Client: The target is a 3-oxoacyl-ACP reductase from Alphaproteobacteria, possibly just one domain of it. Its sequence is: MIGLTRTLAREFGPDRIRVNAIAPGWVLTERQKKLWVTPESLAAHLSRQCLPDPIEPADMAGAVLFLASAASRMMTSQTLILDGGYISS

The starting design is a 72-residue minibinder: QLELSGISIIKFPFKGFYPGGFYREIKASLLVNPPDGVDDFEVDPDASEEEKEDAKALEREVIKEIRKILAQ

Folding the sequences together gives this model.
Amino acid sequence: MIGLTRTLAREFGPDRIRVNAIAPGWVLTERQKKLWVTPESLAAHLSRQCLPDPIEPADMAGAVLFLASAASRMMTSQTLILDGGYISS
Amino acid sequence: QLELSGISIIKFPFKGFYPGGFYREIKASLLVNPPDGVDDFEVDPDASEEEKEDAKALEREVIKEIRKILAQ
């Protein structure tokens, strides 16, 4: 699915409707903590993140509200990566 | 004062770097002046049941956090 964000942003831009996407990394919901988090799996993942803290749902909420607000009024057609600086190698 | 003016689509390109090795893609929108049915999410119809449950859990927790912020 390439360009859906850009296609919609182009279609709706004349109506001043902005269209953006957020691409999150590993977000630790309660379900993720219950099913997939171990000290080992978390440490391995965080070793590949630039930021030392796991991503939480509240971190996504802030990004969503930023994109929905006048603070981002000239942002459209963009993808905001929210992964703590995850670098696979 | 928050001025809402956009549709946001959230994608989770989980390509094997999570424990469990599952792929997630979540389509979600934050709508300004939303039409009827704005609470509906589209989940990738090809996602496994586990991926669908992960997507729903993320959606619920993010919406909960947004509601907290807006209630302040």

What is the site like?

Consultant: The target offers a strand running from Arg18 to Pro24, a largely nonpolar helical face from Pro57 to Ala68, and a stretch around Trp26 and Arg31. The binder pairs its first strand with the target's strand and lays its helix against the other two regions. All structures and outcomes here are computed predictions, untested by experiment.

Client: Does changing binder Gly20 to Glu weaken the hold on the target?

Consultant: No, the predicted hold is about the same, so the starting design remains the running best. Glycine only grazes target Trp36, and glutamate finds no lasting partner. Binder Glu3 loses its backbone hydrogen bond to target Ala70 at no evident cost.

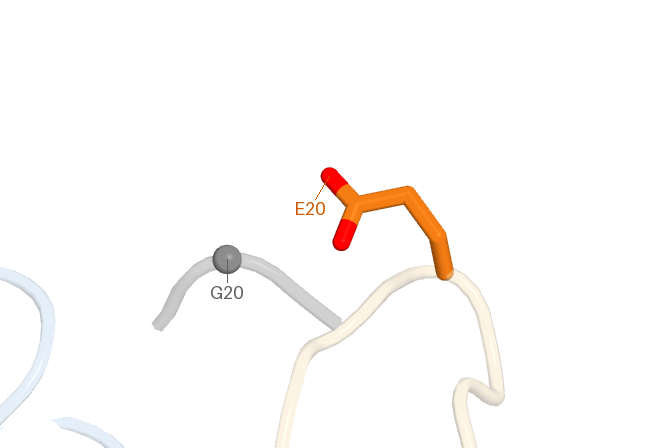
Binder Gly20 to Glu, with no target residue near enough to draw; close-ups show old side chains gray, new ones orange and target residues blue. Dashes in these pictures mark polar contacts in a single prediction; some don't hold up in repeat predictions, and the text doesn't count them.

Client: Is binding preserved in the mutant with Leu58 to Met and Glu61 to Met?

Consultant: No, predicted binding is reduced, and both are dropped. In the binder's helix, Leu58 rests on target Val27 and Thr29, while Glu61 touches Thr29 and Pro57 and hydrogen-bonds to the backbone of Glu30. The mutant cannot be placed reliably on the target. Losing that polar anchor may matter, but either substitution could be responsible.

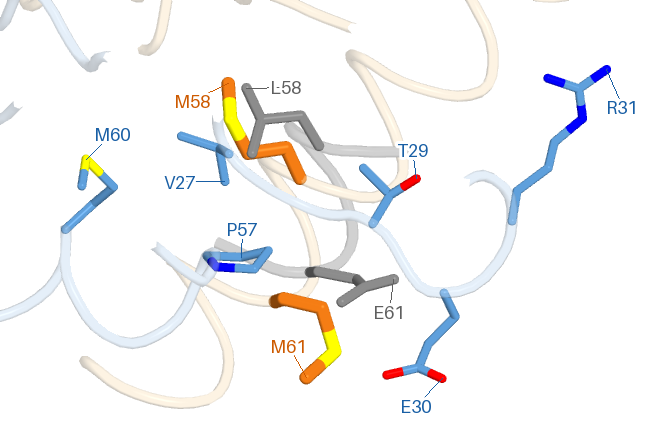
Binder Leu58 to Met and Glu61 to Met, with target Val27, Thr29, Glu30 and Pro57.

Client: How do Ser5 to Asp and Ile66 to Leu affect the favourability of binding?

Consultant: It is predicted to stay about level, and neither is kept. Binder position 5, in a loop, trades its backbone hydrogen bond with target Ala68 for glancing contact. Leucine covers the same target Ala61, Val64 and Leu65 as isoleucine.

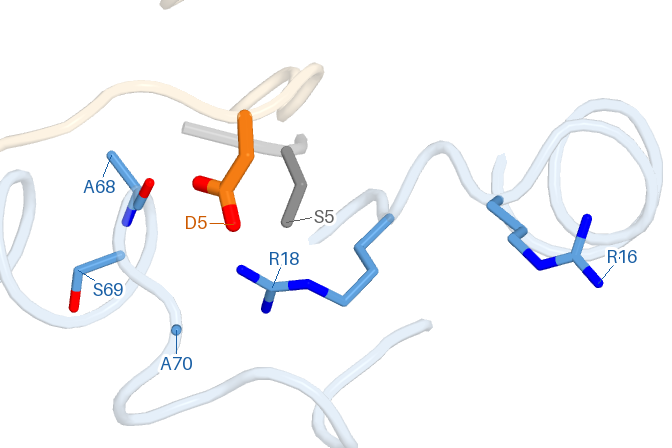
Binder Ser5 to Asp, with target Ala68, Ser69 and Ala70.

Client: Do Lys11 to Arg and Pro13 to Leu loosen the hold?

Consultant: No, the predicted hold becomes firmer, and this mutant becomes the running best. Both sit in the binder's first strand. Lysine touches target Met1 and pairs with the backbone of Ile22. Arginine keeps that pairing, adds one with Asn20, lies against Leu4 and Ala21, and hydrogen-bonds to Thr5.

Proline touches target Ala23; leucine also reaches Ala21 and forms a backbone hydrogen bond with Ile22. Leucine has the amide hydrogen that proline lacks, which plausibly extends the pairing, though the credit cannot be divided between the substitutions.

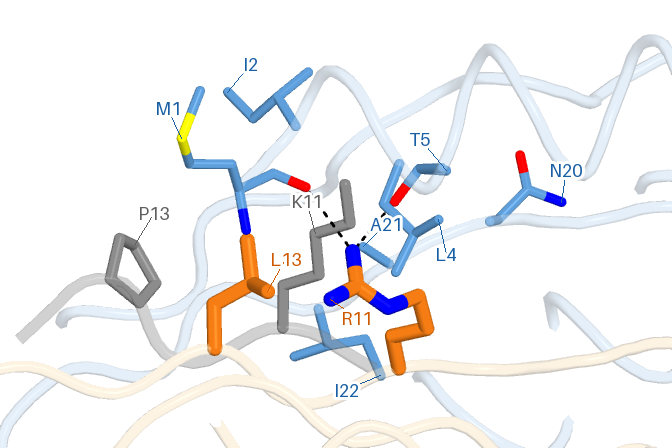
Binder Lys11 to Arg and Pro13 to Leu, with target Leu4, Thr5, Asn20, Ala21 and Ile22.

Client: Is binding preserved with Ile66 to Val?

Consultant: Yes, essentially, in the prediction, so the running best stands. The shorter side chain still reaches target Ala61, Val64 and Leu65 from the binder's helix.

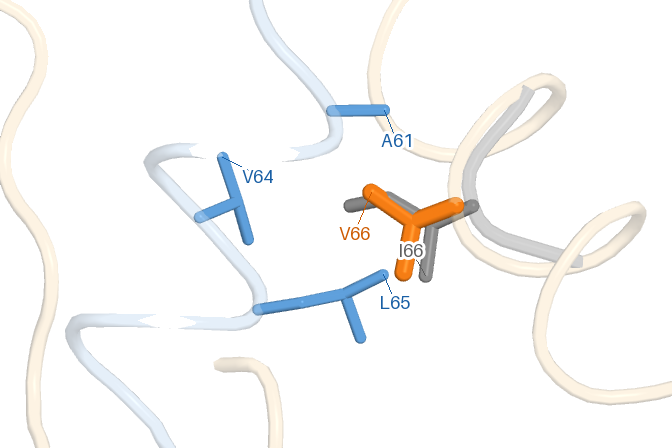
Binder Ile66 to Val, with target Ala61, Val64 and Leu65.

Client: What does Glu3 to Phe do to favourability?

Consultant: Predicted favourability goes down, so glutamate stays. This binder loop residue loses its backbone hydrogen bond to target Ala70, and the ring merely brushes Ser69 and Ala70. Binder Ser5 also leaves those residues. That bond disappears harmlessly in the Gly20 mutant, so its loss is an incomplete explanation.

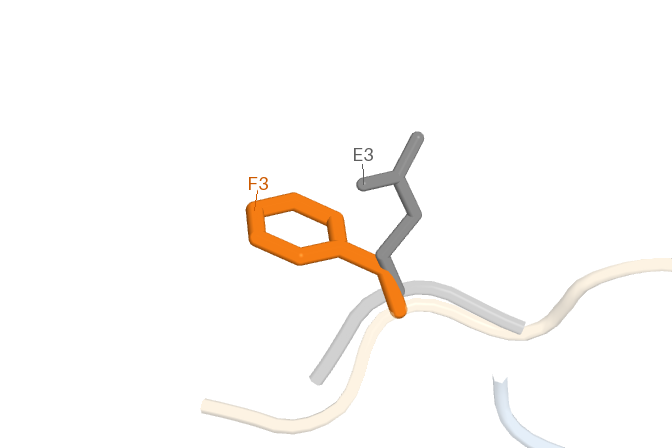
Binder Glu3 to Phe, with no target residue near enough to draw.

Client: Do Ser5 to Ala and Ile66 to Ala reduce the hold?

Consultant: No, the modelled hold hardly changes, and neither is adopted. Binder Ala5 keeps serine's contacts, including the backbone bond to target Ala68. Binder Ala66 retains only target Leu65, suggesting that bulk here is dispensable.

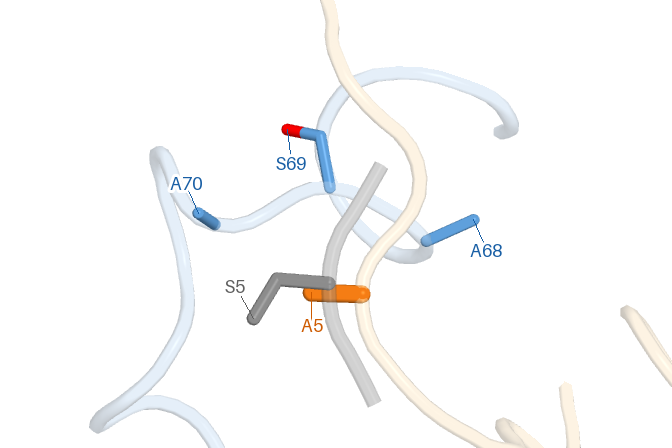
Binder Ser5 to Ala, with target Ala68, Ser69 and Ala70.

Client: Does the Tyr23 to Gly mutant preserve binding?

Consultant: Yes, predicted binding is much the same, leaving the running best unchanged. Neither residue makes lasting contact with the target from this binder loop.

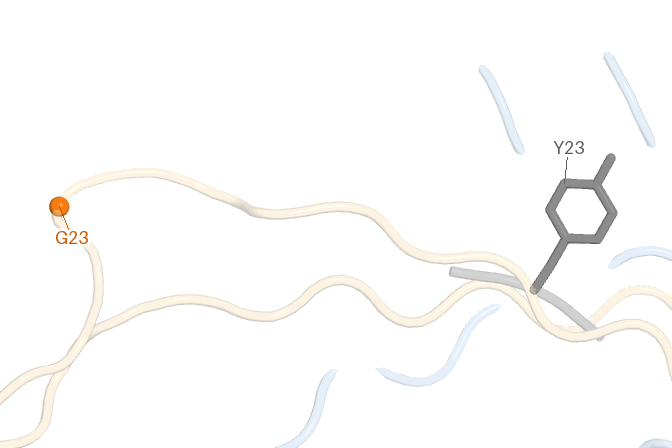
Binder Tyr23 to Gly, with no target residue near enough to draw.

Client: How is favourability affected by Ile10 to Asp?

Consultant: It falls in the prediction, and the substitution is discarded. From the binder's strand, isoleucine nestles against target Ile22, Val64 and Leu67. Aspartate only skims Arg18 and Ala68, the binder shifts, and its opening loop loses contacts with target Ala68 and Ser69. A charge is probably costly to bury in that nonpolar patch.

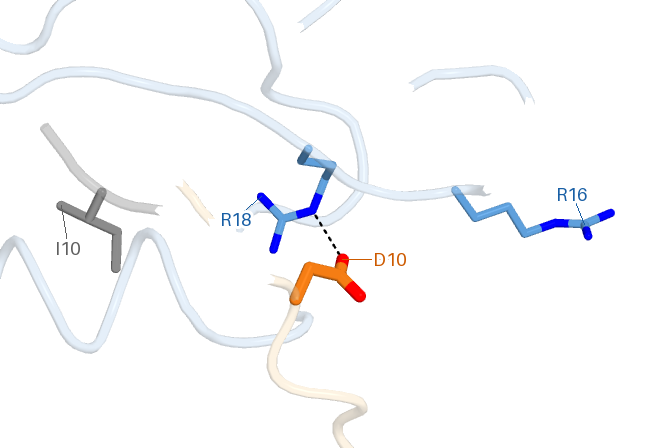
Binder Ile10 to Asp, with target Arg16 and Arg18.

Client: Do Glu50 to Met and Ile69 to Glu weaken the hold?

Consultant: Yes, the predicted hold is reduced, and neither is carried forward. Both lie in the binder's helix. Methionine settles against target Trp36, which Glu50 hardly reaches. Position 69 still touches target Leu65, but now sets a charge against a nonpolar side chain. That is a plausible cause, though it is not isolated.

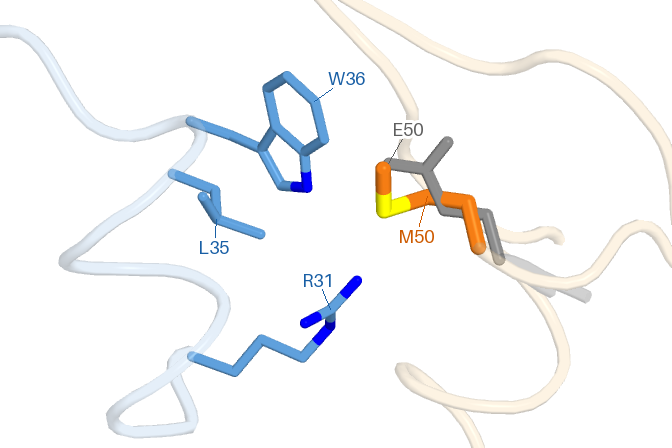
Binder Glu50 to Met, with target Arg31, Leu35 and Trp36.

Client: Is binding preserved with Phe12 to Val and Leu58 to Lys?

Consultant: No, it is predicted to decline, so both are set aside. Binder Phe12 lies against target Ile22 and Val64, and binder Leu58 against Val27 and Thr29. The mutant has no dependable docked arrangement. Shrinking one nonpolar side chain or charging the other could each explain it.

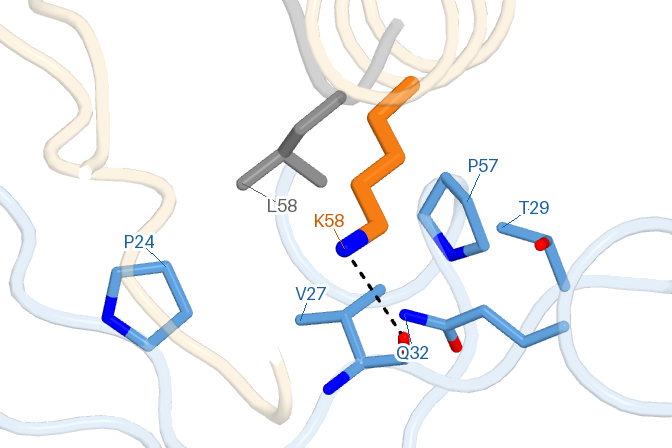
Binder Leu58 to Lys, with target Pro24, Val27, Thr29 and Pro57.

Client: What happens to favourability with Glu50 to Gln?

Consultant: The prediction is roughly unchanged, as is the running best. Glutamine hydrogen-bonds to target Arg31 and rests on Trp36, both of which glutamate only grazes. Added contacts do not guarantee a gain.

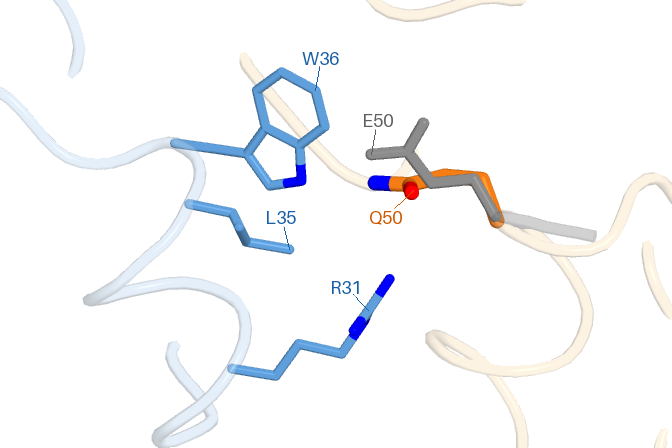
Binder Glu50 to Gln, with target Arg31, Leu35 and Trp36.

Client: Do Ile10 to Val and Ile66 to Val loosen the hold?

Consultant: No, the expected hold is similar, and neither is retained. Binder Val10 loses target Val64 but keeps Ile22 and Leu67, while Val66 keeps isoleucine's partners. Position 10 apparently tolerates a smaller nonpolar residue better than a charged one.

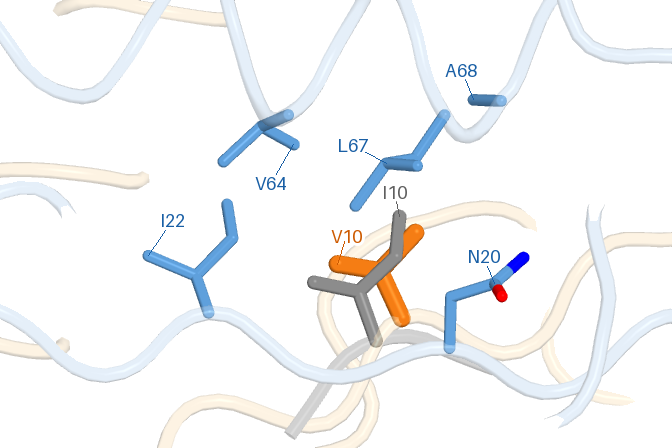
Binder Ile10 to Val, with target Ile22, Val64 and Leu67.

Client: Is binding preserved with Glu3 to Asp and Glu61 to Leu?

Consultant: No, modelled binding is reduced, and both are dropped. Binder Asp3 keeps the backbone bond to target Ala70, although binder Ser5 loses its contacts nearby. Binder Leu61 still touches target Thr29 and Pro57, but its side chain cannot hydrogen-bond to the Glu30 backbone. As with methionine here, that loss may matter, but a second substitution clouds the inference.

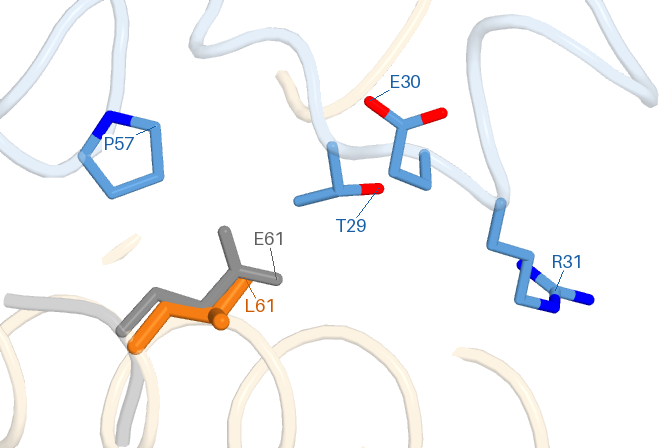
Binder Glu61 to Leu, with target Thr29, Glu30, Arg31 and Pro57.

Client: How does Ile9 to Leu affect favourability?

Consultant: It is predicted to be largely unaffected, so isoleucine stays. Leucine loses target Phe12 and Ile17 but keeps Val19 and the backbone bonds to Arg18 and Asn20. Strand pairing may count for more here than side-chain shape.

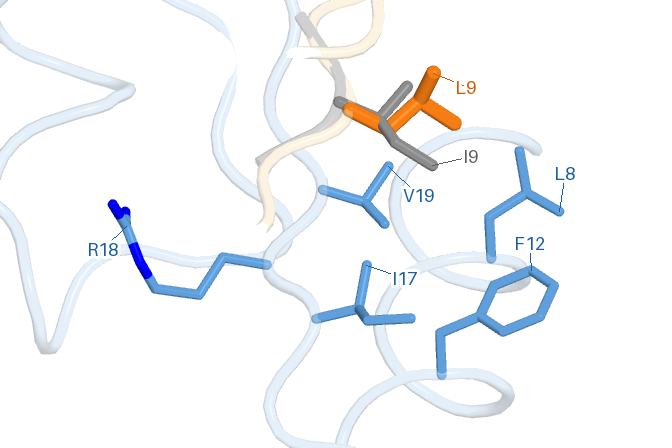
Binder Ile9 to Leu, with target Phe12, Ile17, Arg18 and Val19.

Client: Do Leu2 to Met and Ser8 to Glu reduce the hold?

Consultant: No, the computed hold is about equal, and the running best stands. Binder Met2 keeps target Leu65 but loses Ser69. In the binder's strand, Glu8 swaps serine's hydrogen bonds to target Arg18 and the Leu67 backbone for a salt bridge with Arg18, possibly an even trade.

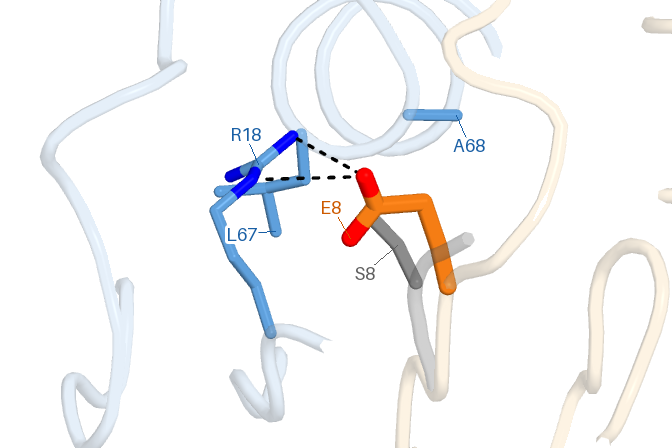
Binder Ser8 to Glu, with target Arg18, Leu67 and Ala68.

Client: Is binding preserved with Glu59 to Leu?

Consultant: Preserved and greatly improved, by prediction, making this the running best. Neither residue steadily touches the target from this helix position. Elsewhere, binder Leu30 gains target Val64 and binder Val62 gains Ala61, while binder Ser5 and Leu13 lose some packing. These contacts do not explain so large a gain. Leucine might stabilize the binder's own fold, but that is conjecture.

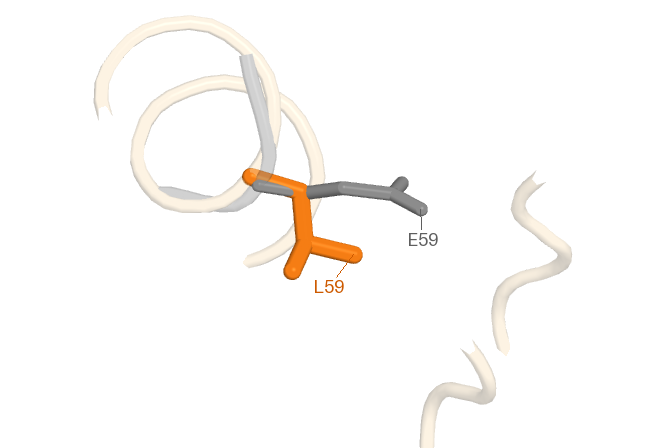
Binder Glu59 to Leu, with no target residue near enough to draw.

Client: Which design is best overall?

Consultant: The one carrying Lys11 to Arg, Pro13 to Leu and Glu59 to Leu, which is predicted to bind far better than the start: QLELSGISIIRFLFKGFYPGGFYREIKASLLVNPPDGVDDFEVDPDASEEEKEDAKALLREVIKEIRKILAQ

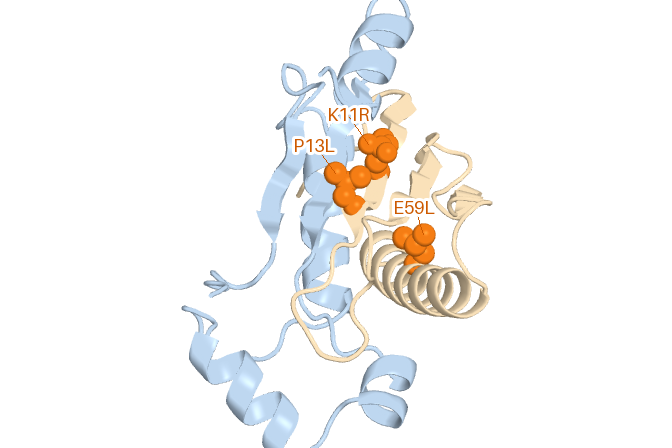
The final complex, with the target pale blue, the binder pale orange and side chains that differ from the start as orange spheres.

Client: What does this target want from a binder?

Consultant: The predictions favor a strand paired along target Arg18 to Ile22, with binder Arg11 reaching target Thr5 and leucine replacing proline at 13. They favor a nonpolar residue at binder position 10, against target Ile22, Val64 and Leu67. In the helix, they favor Leu59, although it makes no steady target contact.

With less certainty, since the evidence comes from paired substitutions, they favor keeping binder Phe12, Leu58 and Ile69 on their largely nonpolar patches, and Glu61 bonded to the target's Glu30 backbone. Binder positions 5, 20, 23 and 66 appear tolerant. The choices to avoid are aspartate at 10, phenylalanine at 3 and, tentatively, charges at 58 or 69 and nonpolar replacements at 61.